# Tuning a minibinder against lipoate–protein ligase

The target is a bacterial lipoate–protein ligase, an enzyme that attaches lipoate to other proteins. The site spans helices, strands and loops, mixing hydrophobic patches with charged side chains.

Target sequence: MWRYFSEDRVSDYFGLAADETMALRVGKNQSPPILRLYTYRSNSALVGRFQRIENELNLNFCETQGISVNRRPTGGGAILMGEDQLGVAWMLREWEGCRAPRELMKHFAATLCEGLNSFGIDAKFRGKNDLEVEGRKIAGLGIHSNAAGGYLFHCSLLVGLDVTLMLKALNVPVEKLEAKKLQSIEGRITTVRKELDQNISLNEVRDTLKKSFGKYFGIDFQKDHYTQEEQSAIAEMETSKYLNREWIYQKVEVPDLSGESCQMTPAGLIDVRVTMAGRQIKAVFIGGDFFAGESAVADIEGSLRWHSSEPEAIRKTLDPIYIRREDDLSFLPVEILCEAVLKAIESAQAIADGNTSGYGCFVNPQGANEESQHP

Starting minibinder, 69 residues: MIINFDGYTIVIFDSSRELRKFLRLFRFFGSFDDEEFRFYRIRFGGRELYVLVVSEKYDEFVDELLEFI

The predicted pose of the binder on its target:
């Protein structure tokens, strides 16, 4: 029997802290699997675990509009969560002996799609991060794994949405667009209410999704409440992370930034920054909207400190990490990560040689530092 | 700058910042087969150009996103 939580109007820091804390307790075998379905009390703009908040959110707009900002423990891209977005959190260690996160994600997505299909909404899981209806985004998916072996699968389902508000909060300069162009962009996003052409309640949607999980997995739910111990652990998580500016903003000062790359890849958008000491890698900083275990990314970054910049040497260092951290890195293939790192190094070498183009990373937007070594 | 060639659309950016902004929007709004695009960095005349090559089926989407750049 799985535990079921149904909550409305939670704060961003409680919603995030409850998700992570309860996934950790599931990982420690202190709770059976959990399904949490919830809404936020007010609009919250949430970046993914590895994203740079200053790139993804219009922080000034969020502040003036009373939109809170935070950082999810899951990967993926920035989202807006409020009263009309249903959070779906699924927490488990394994299903029928399967611990493979890519397979578990397929189950999560299939269950959500079946729930939506029961309304007559032909939702499909295409790509890594989204559920779509005829190419239009209706939900974003995420995953987080913890050291105790627990998984948190998360969906932000768009039951309703003020698309213009979301775009402004997520740093999309909609004011630059003619109304016709804005309508076209807004049409790439849909909602349950738009697909049904009716104002369906959040409760009806959440009841349908709960039934879909019960049917798909052949399980019964026990509607439950947080124990005193669980409440205390959630409060501690709020204080340590989701009320902590260092977690939320994760400002990484890179005063000696030598190069960078930004790559659209099958794993998502990968943003790599590198500092160099001569021809050696001094440090690497890996970000983006990919899915990966936090500690696995840290291992990669740490393994490349004061390291040869040669492609073969880099791959040789990463391969053992990928074997050791296979589940944590299953959504971020080594070939893709290596290429992103090498592109950042290539950028740094071009700048160092005085062959700069208009490479406008952080310090020189003109081409003076980007002159290449042209033959 | 946009060039259409042989079933592909080629977008050229003269700064990595504009490329990053474009790719973020492309990722946010789009769902696509990742094998349908390529990214290149070209050094030419003391300049670095950032070139994105995508299937022409994304032409309308590309045009829409370039309005933000």

All structures and binding outcomes here are computed, and none has been checked by experiment. Each candidate is made from, and compared with, the incumbent, meaning the best design so far.

## 1. Candidate F26D

Phe26, in the binder's first helix, rests against target Met264. How does predicted binding shift, if at all, with F26D?

Result: It shifts sharply downward, and the starting design stays. The binder can no longer be placed reliably. Trading an aromatic ring for a charged carboxylate probably removes favorable hydrophobic packing beside the methionine.

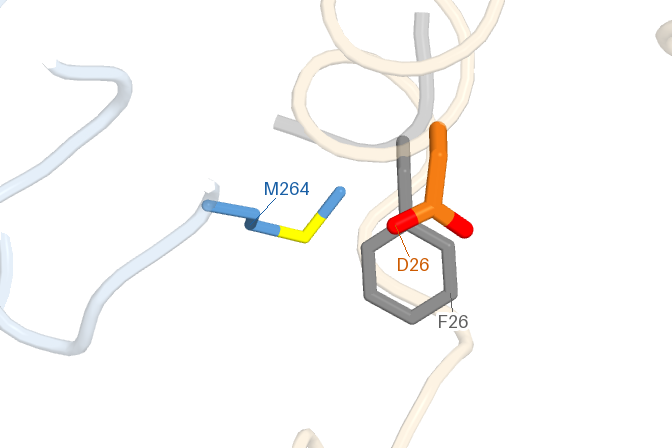
F26D beside target Met264, with the old side chain in gray, the new one in orange and the target in blue. Only one of the repeated predictions is pictured each time, with dashes for its possible hydrogen bonds; the text counts only contacts that most of the models share.

## 2. Candidate R20N with R43S

Binder Arg20, in the first helix, forms salt bridges with target Glu260 and Asp271, touches Cys262 and lies near the like-charged Arg52. Binder Arg43, in the third strand, meets target Ser372 and His374. Would ordering R20N with R43S give a better binder?

Result: No, a worse binder is predicted, and the pair is dropped. No dependable binding arrangement emerges, so contacts cannot explain the decline, and neither mutation can be blamed alone.

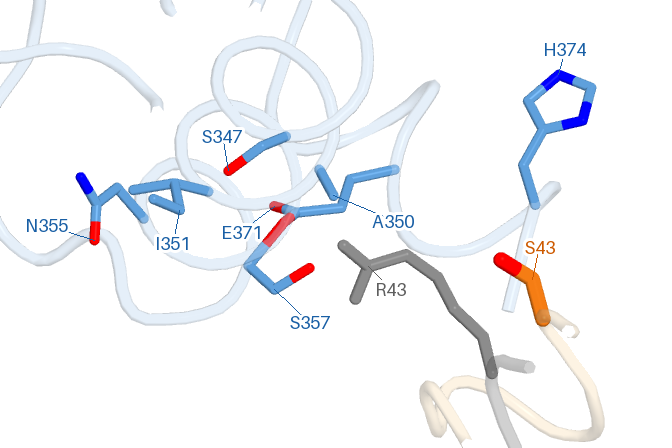
R43S, with target residues including Ala350, Glu371 and His374.

## 3. Candidate F37V with E64I

Binder Phe37, in the third strand, touches target Met264. Binder Glu64, in the second helix, hydrogen-bonds to target Ser184, touches Ile185 and pairs with Arg188. Should F37V with E64I be expected to boost binding?

Result: Yes, a boost is predicted, and both mutations enter the incumbent. Val37 still meets target Met264, while Ile64 lies against target Leu177, Lys181 and Ile185. The binder repositions: its Asp33 and Asp34 gain salt bridges to target Arg126 and Lys128 respectively, its Phe29 backbone hydrogen-bonds to target Arg188, and its Phe32 leaves target Met264. Isoleucine plausibly suits its largely hydrophobic neighbors, but the credit cannot be divided between the mutations.

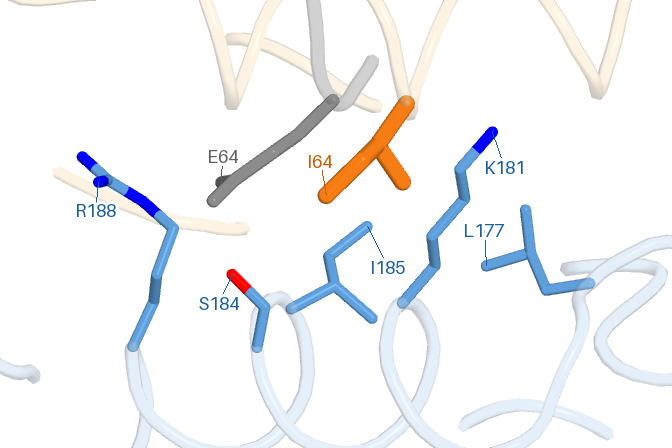
E64I among target Leu177, Lys181, Ser184, Ile185 and Arg188.

## 4. Candidate R20T with F68A

Binder Arg20 pairs with target Glu260 and Asp271. Binder Phe68, in the second helix, covers target Val172, Pro173, Leu177 and Ile185. Is the binder worse than the incumbent after R20T with F68A?

Result: No, it is predicted to bind about the same, and the incumbent stays. Thr20 retains only target Cys262, and Ala68 only target Leu177. New contacts may compensate: binder Phe29 reaches target Val172, and the backbone of binder Ile69 hydrogen-bonds to target Lys176.

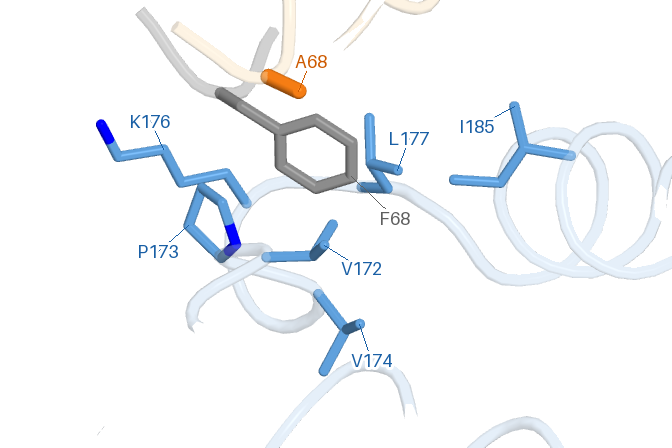
F68A near target Val172, Pro173, Lys176, Leu177 and Ile185.

## 5. Candidate R24F

Binder Arg24, in the first helix, forms a salt bridge with target Glu56 and hydrogen-bonds to the target backbone at Asn55, Leu170 and Asn171. Does R24F strengthen the binder's hold?

Result: No, predicted binding gets far weaker, and the mutation is discarded. Phe24 only grazes target Gln51 and Glu56. As the binder moves, its Arg27 loses packing against target Asp289 and its Phe68 leaves target Ile185. The likely cause is that a phenyl ring supplies neither the charge nor the hydrogen-bond donors this polar spot accepts.

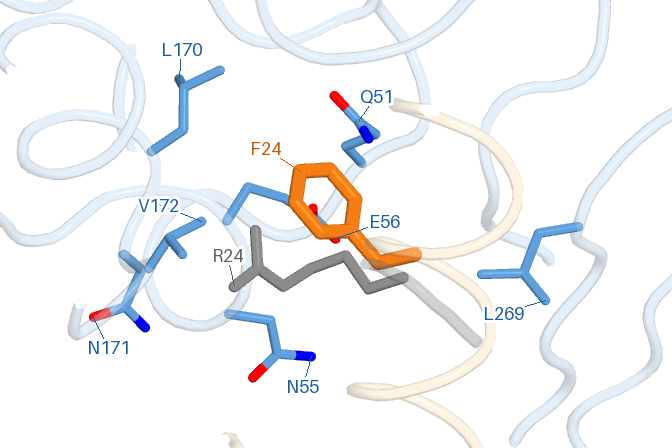
R24F near target Gln51, Asn55, Glu56, Leu170 and Asn171.

## 6. Candidate R43P

In the incumbent, third-strand Arg43 lies against target Ala350. Which way, if any, does R43P move predicted binding?

Result: It doesn't move appreciably, so Arg43 stays. Pro43 makes no lasting contact with the target. Proline often disrupts strands, yet it seems tolerated here, and the arginine's contact probably contributes little.

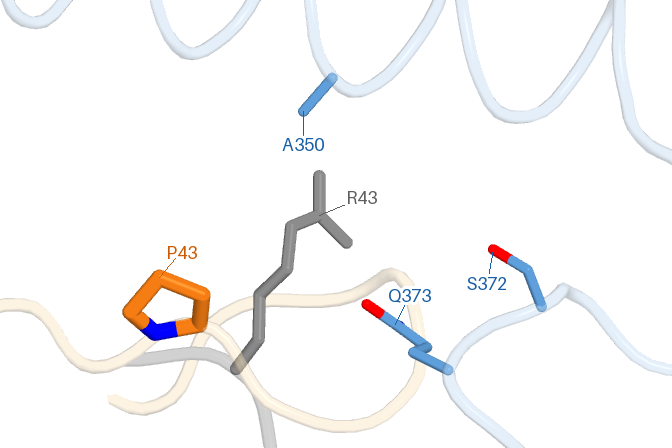
R43P with target Ala350, Ser372 and Gln373.

## 7. Candidate R41T

Binder Arg41, also in the third strand, touches target Glu346 and forms a salt bridge with it. Would choosing R41T give a better binder?

Result: No, an equivalent binder is predicted, and the incumbent stands. Thr41 just brushes target Lys343, and binder Phe68 loses target Ile185. Binder Arg43 takes over the salt bridge to target Glu346, which may cushion the change.

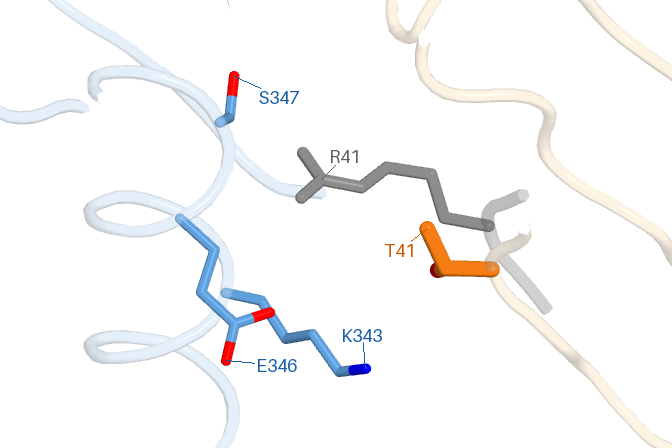
R41T beside target Lys343, Glu346 and Ser347.

## 8. Candidate F28L

Binder Phe28, in the first helix, sits among target Met166, Leu167, Leu170 and Ile189. Is F28L likely to boost binding?

Result: Yes, a boost is predicted, and F28L is carried forward. Leu28 touches only target Leu170, but the binder resettles. Its Arg24 now leans on target Asn171, and its Ser31 trades a hydrogen bond to target Glu132 for one to the Asn129 backbone, plus contact with Lys128. Binder Arg27 loses packing against target Asp289, and binder Phe29 its hydrogen bond to target Arg188. The smaller hydrophobic side chain may let the surrounding interface seat better.

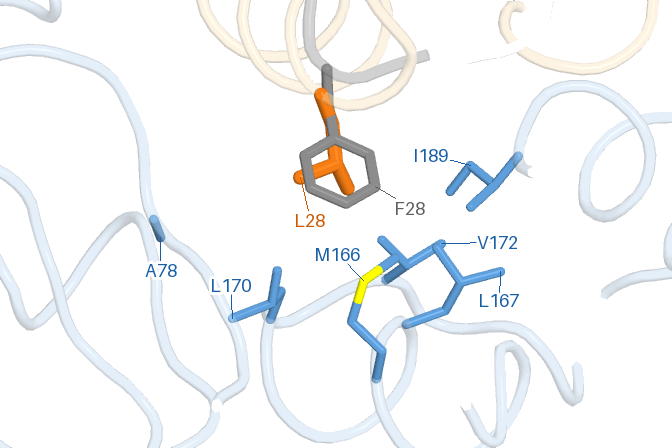
F28L among target Met166, Leu167, Leu170 and Ile189.

## 9. Candidate D33E

Asp33, in a binder loop, forms a salt bridge with target Arg126. Does D33E leave the binder worse than the incumbent?

Result: No, modelled binding is about the same, and Asp33 remains. Glu33 keeps the salt bridge and adds a hydrogen bond to the backbone of target Gly127. However, the binder moves and its Ser31 loses target Lys128 and Asn129, so gains and losses may cancel.

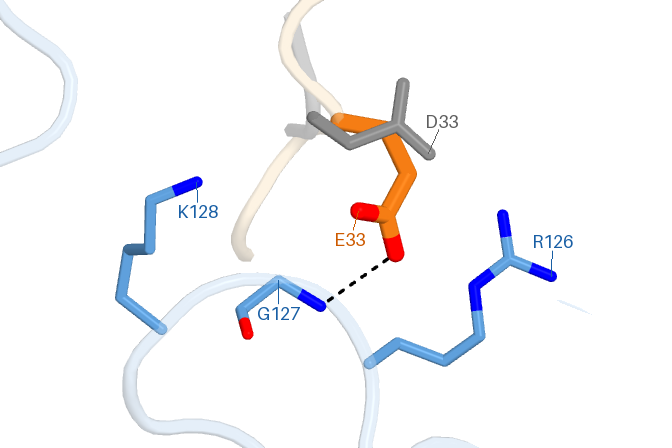
D33E beside target Arg126, Gly127 and Lys128.

## 10. Candidate F39L

Binder Phe39, in the third strand, lies over target Gln263 and Met264. Does F39L tighten the binder's grip?

Result: No, predicted binding stays roughly where it was, and Phe39 is kept. Leu39 only skims target Cys262, Gln263 and Met264, and in the adjusted arrangement binder Arg24 no longer leans on target Asn171. Close aromatic packing at position 39 appears dispensable.

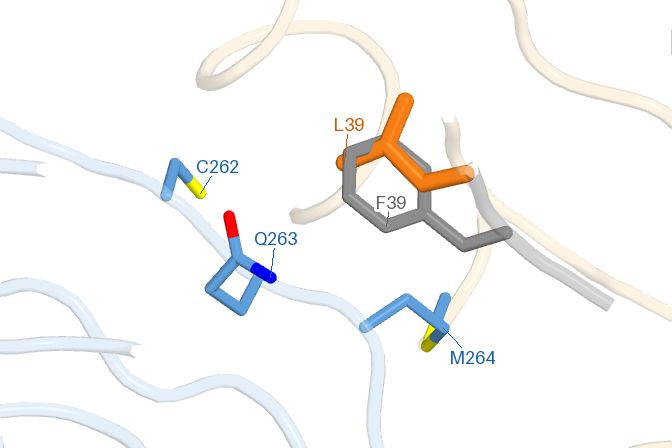
F39L beside target Cys262, Gln263 and Met264.

## 11. Candidate S15L

Ser15, in a binder loop just before the first helix, has no consistent target partner. How does predicted binding shift, if at all, with S15L?

Result: It shifts far downward, and Ser15 stays. Leu15 scarcely reaches target Gly360, yet the binder is displaced. Its Arg24 loses packing and a hydrogen bond with target Asn171, and its Ser31 loses a hydrogen bond to target Asp130. Local contacts don't explain the drop, though serine might support the start of the helix in a way leucine cannot.

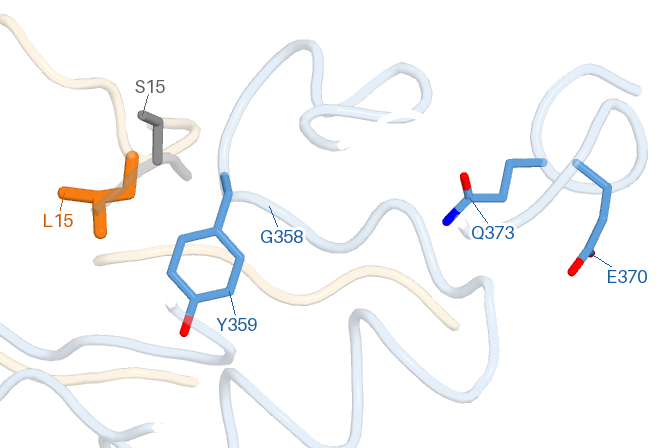
S15L with target Gly358, Tyr359, Glu370 and Gln373.

## 12. Candidate F32P with F39L

Binder loop residue Phe32 lightly brushes target Lys128 and Arg188, while binder Phe39 covers target Gln263 and Met264. Would ordering F32P with F39L give a better binder?

Result: No, the prediction is for an equivalent binder, and neither mutation is kept. Pro32 grazes target Lys128, and Leu39 again skims target Cys262 through Met264. The repositioned binder gains some contacts, including a salt bridge from its Asp34 to target Lys128, and loses others, including one from its Glu36 to target Arg126. Since F39L alone is also neutral, the ring at position 32 probably adds little.

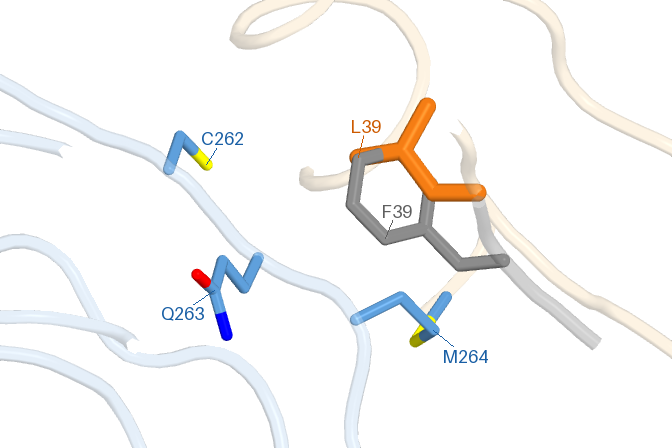
F39L in the paired candidate, with target Cys262, Gln263 and Met264.

## 13. Candidate F61L

Binder Phe61, in the second helix, contacts target Ile185 and Arg188. Should F61L be expected to boost binding?

Result: Yes, computed binding improves, and F61L joins the incumbent. Leu61 keeps only target Arg188, and as the binder readjusts, its Glu67 leaves target Leu177. These losses don't explain the gain, although a smaller side chain may let the helix settle more comfortably.

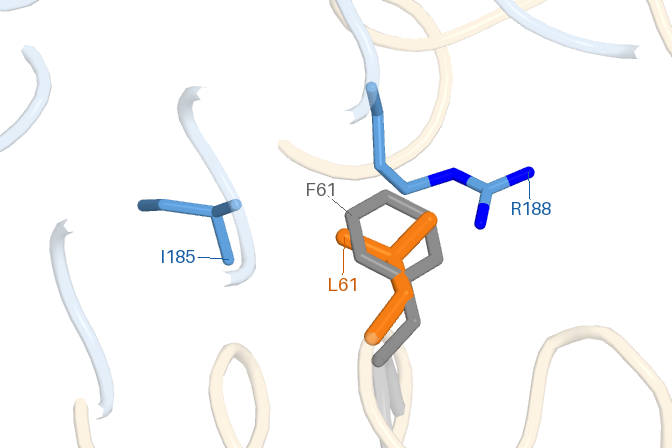
F61L beside target Ile185 and Arg188.

## 14. Candidate D34S

Asp34, in a binder loop, now rests against target Pro266. Is the binder worse than the incumbent after D34S?

Result: Yes, it is predicted to bind worse, so Asp34 stays. Ser34 finds no stable partner. Binder Leu28 loses target Leu170, binder Ser31 loses target Lys128 and Asn129, and binder Arg27 ends up near the similarly positive target Lys128. Aspartate may help position the loop and offset nearby positive charge.

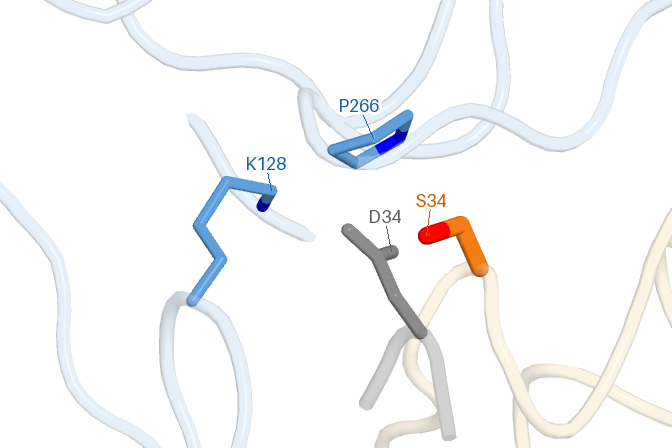
D34S with target Lys128 and Pro266.

## 15. Candidate R41Q

Binder Arg41 now touches target Gln263 and Lys343, bringing positive charges close together. Does R41Q strengthen the binder's hold?

Result: No, predicted binding stays roughly level, and the incumbent is unchanged. Gln41 hydrogen-bonds to target Gln263 and still touches Lys343, without the repulsion. Together with R41T, this suggests that charge at this strand position matters little.

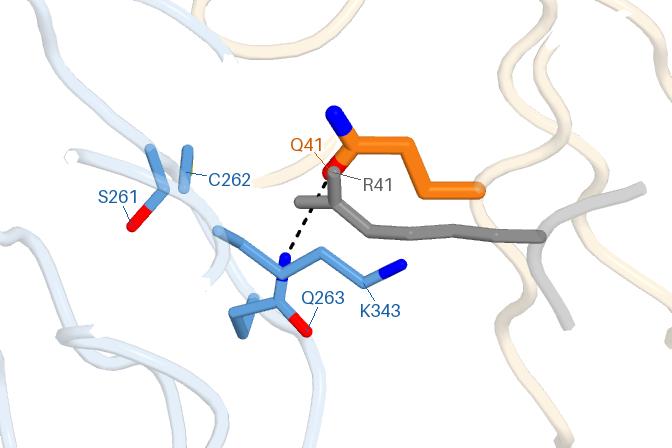
R41Q near target Ser261, Cys262, Gln263 and Lys343.

## 16. Candidate R20Y with F39Y

Binder Arg20 pairs with target Glu260 and Asp271 and touches Cys262, while binder Phe39 covers target Gln263 and Met264. How does predicted binding shift, if at all, with R20Y and F39Y?

Result: It shifts downward, and both are dropped. Tyr20 loses the salt bridges but touches target Cys262 and hydrogen-bonds to its backbone. Tyr39 keeps the old packing and hydrogen-bonds to the backbone of target Met264. The binder moves, its Ser31 contacts rearrange, and its Tyr58 gains a hydrogen bond to target Arg126. The tyrosines may force a poorer fit despite the added hydrogen bonds, but neither is tested alone.

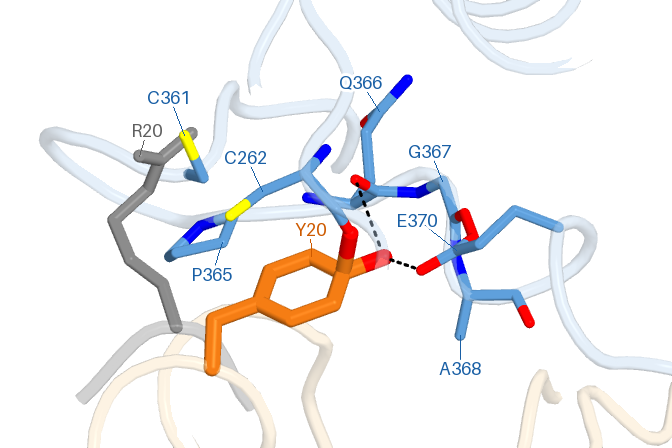
R20Y, with target residues including Cys262, Cys361, Pro365 and Glu370.

## What the target wants

The best design carries F28L, F37V, F61L and E64I. It is predicted to bind far better than the start, with a confidently modelled interface.

Final sequence: MIINFDGYTIVIFDSSRELRKFLRLFRLFGSFDDEEVRFYRIRFGGRELYVLVVSEKYDELVDILLEFI

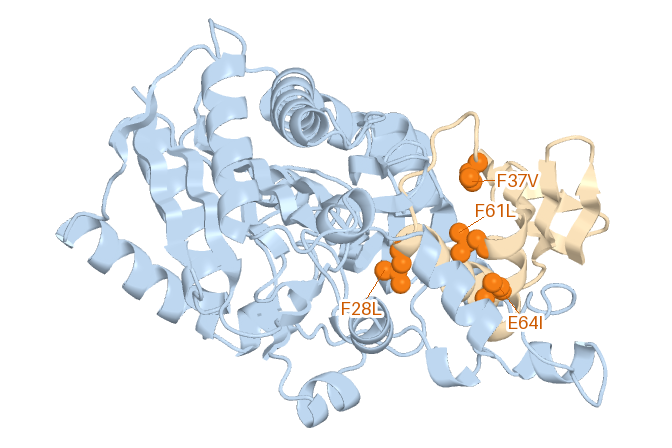
The final complex, with the target in pale blue, the binder in pale orange and the side chains that differ from the start as orange spheres.

The predictions favor hydrophobic side chains over two target patches. Binder Leu23, Val37 and Phe39 gather around target Met264, while binder Leu25, Leu28, Phe29, Leu61 and Ile64 line the region around target Leu167, Leu170, Val172, Ile185 and Arg188. Bigger is not always better: leucine is favored over phenylalanine at binder positions 28 and 61, and Val37 with Ile64 is favored as a pair.

Among polar binder residues, the predictions favor keeping Arg24, Asp34 and Ser15, even though the serine has no lasting target contact. The final model also places binder Ser31 against target Lys128 through Asp130, and pairs binder Arg20 with target Glu260 and Asp271, binder Arg27 with target Asp289, and binder Asp33 with target Arg126. The Arg20 salt bridges appear replaceable in at least one combination, and binder positions 32, 33, 39, 41, 43 and 68 each tolerate some change.

The predictions disfavor aspartate in place of binder Phe26, phenylalanine at 24, leucine at 15 and serine at 34, along with the pairs R20N with R43S and R20Y with F39Y.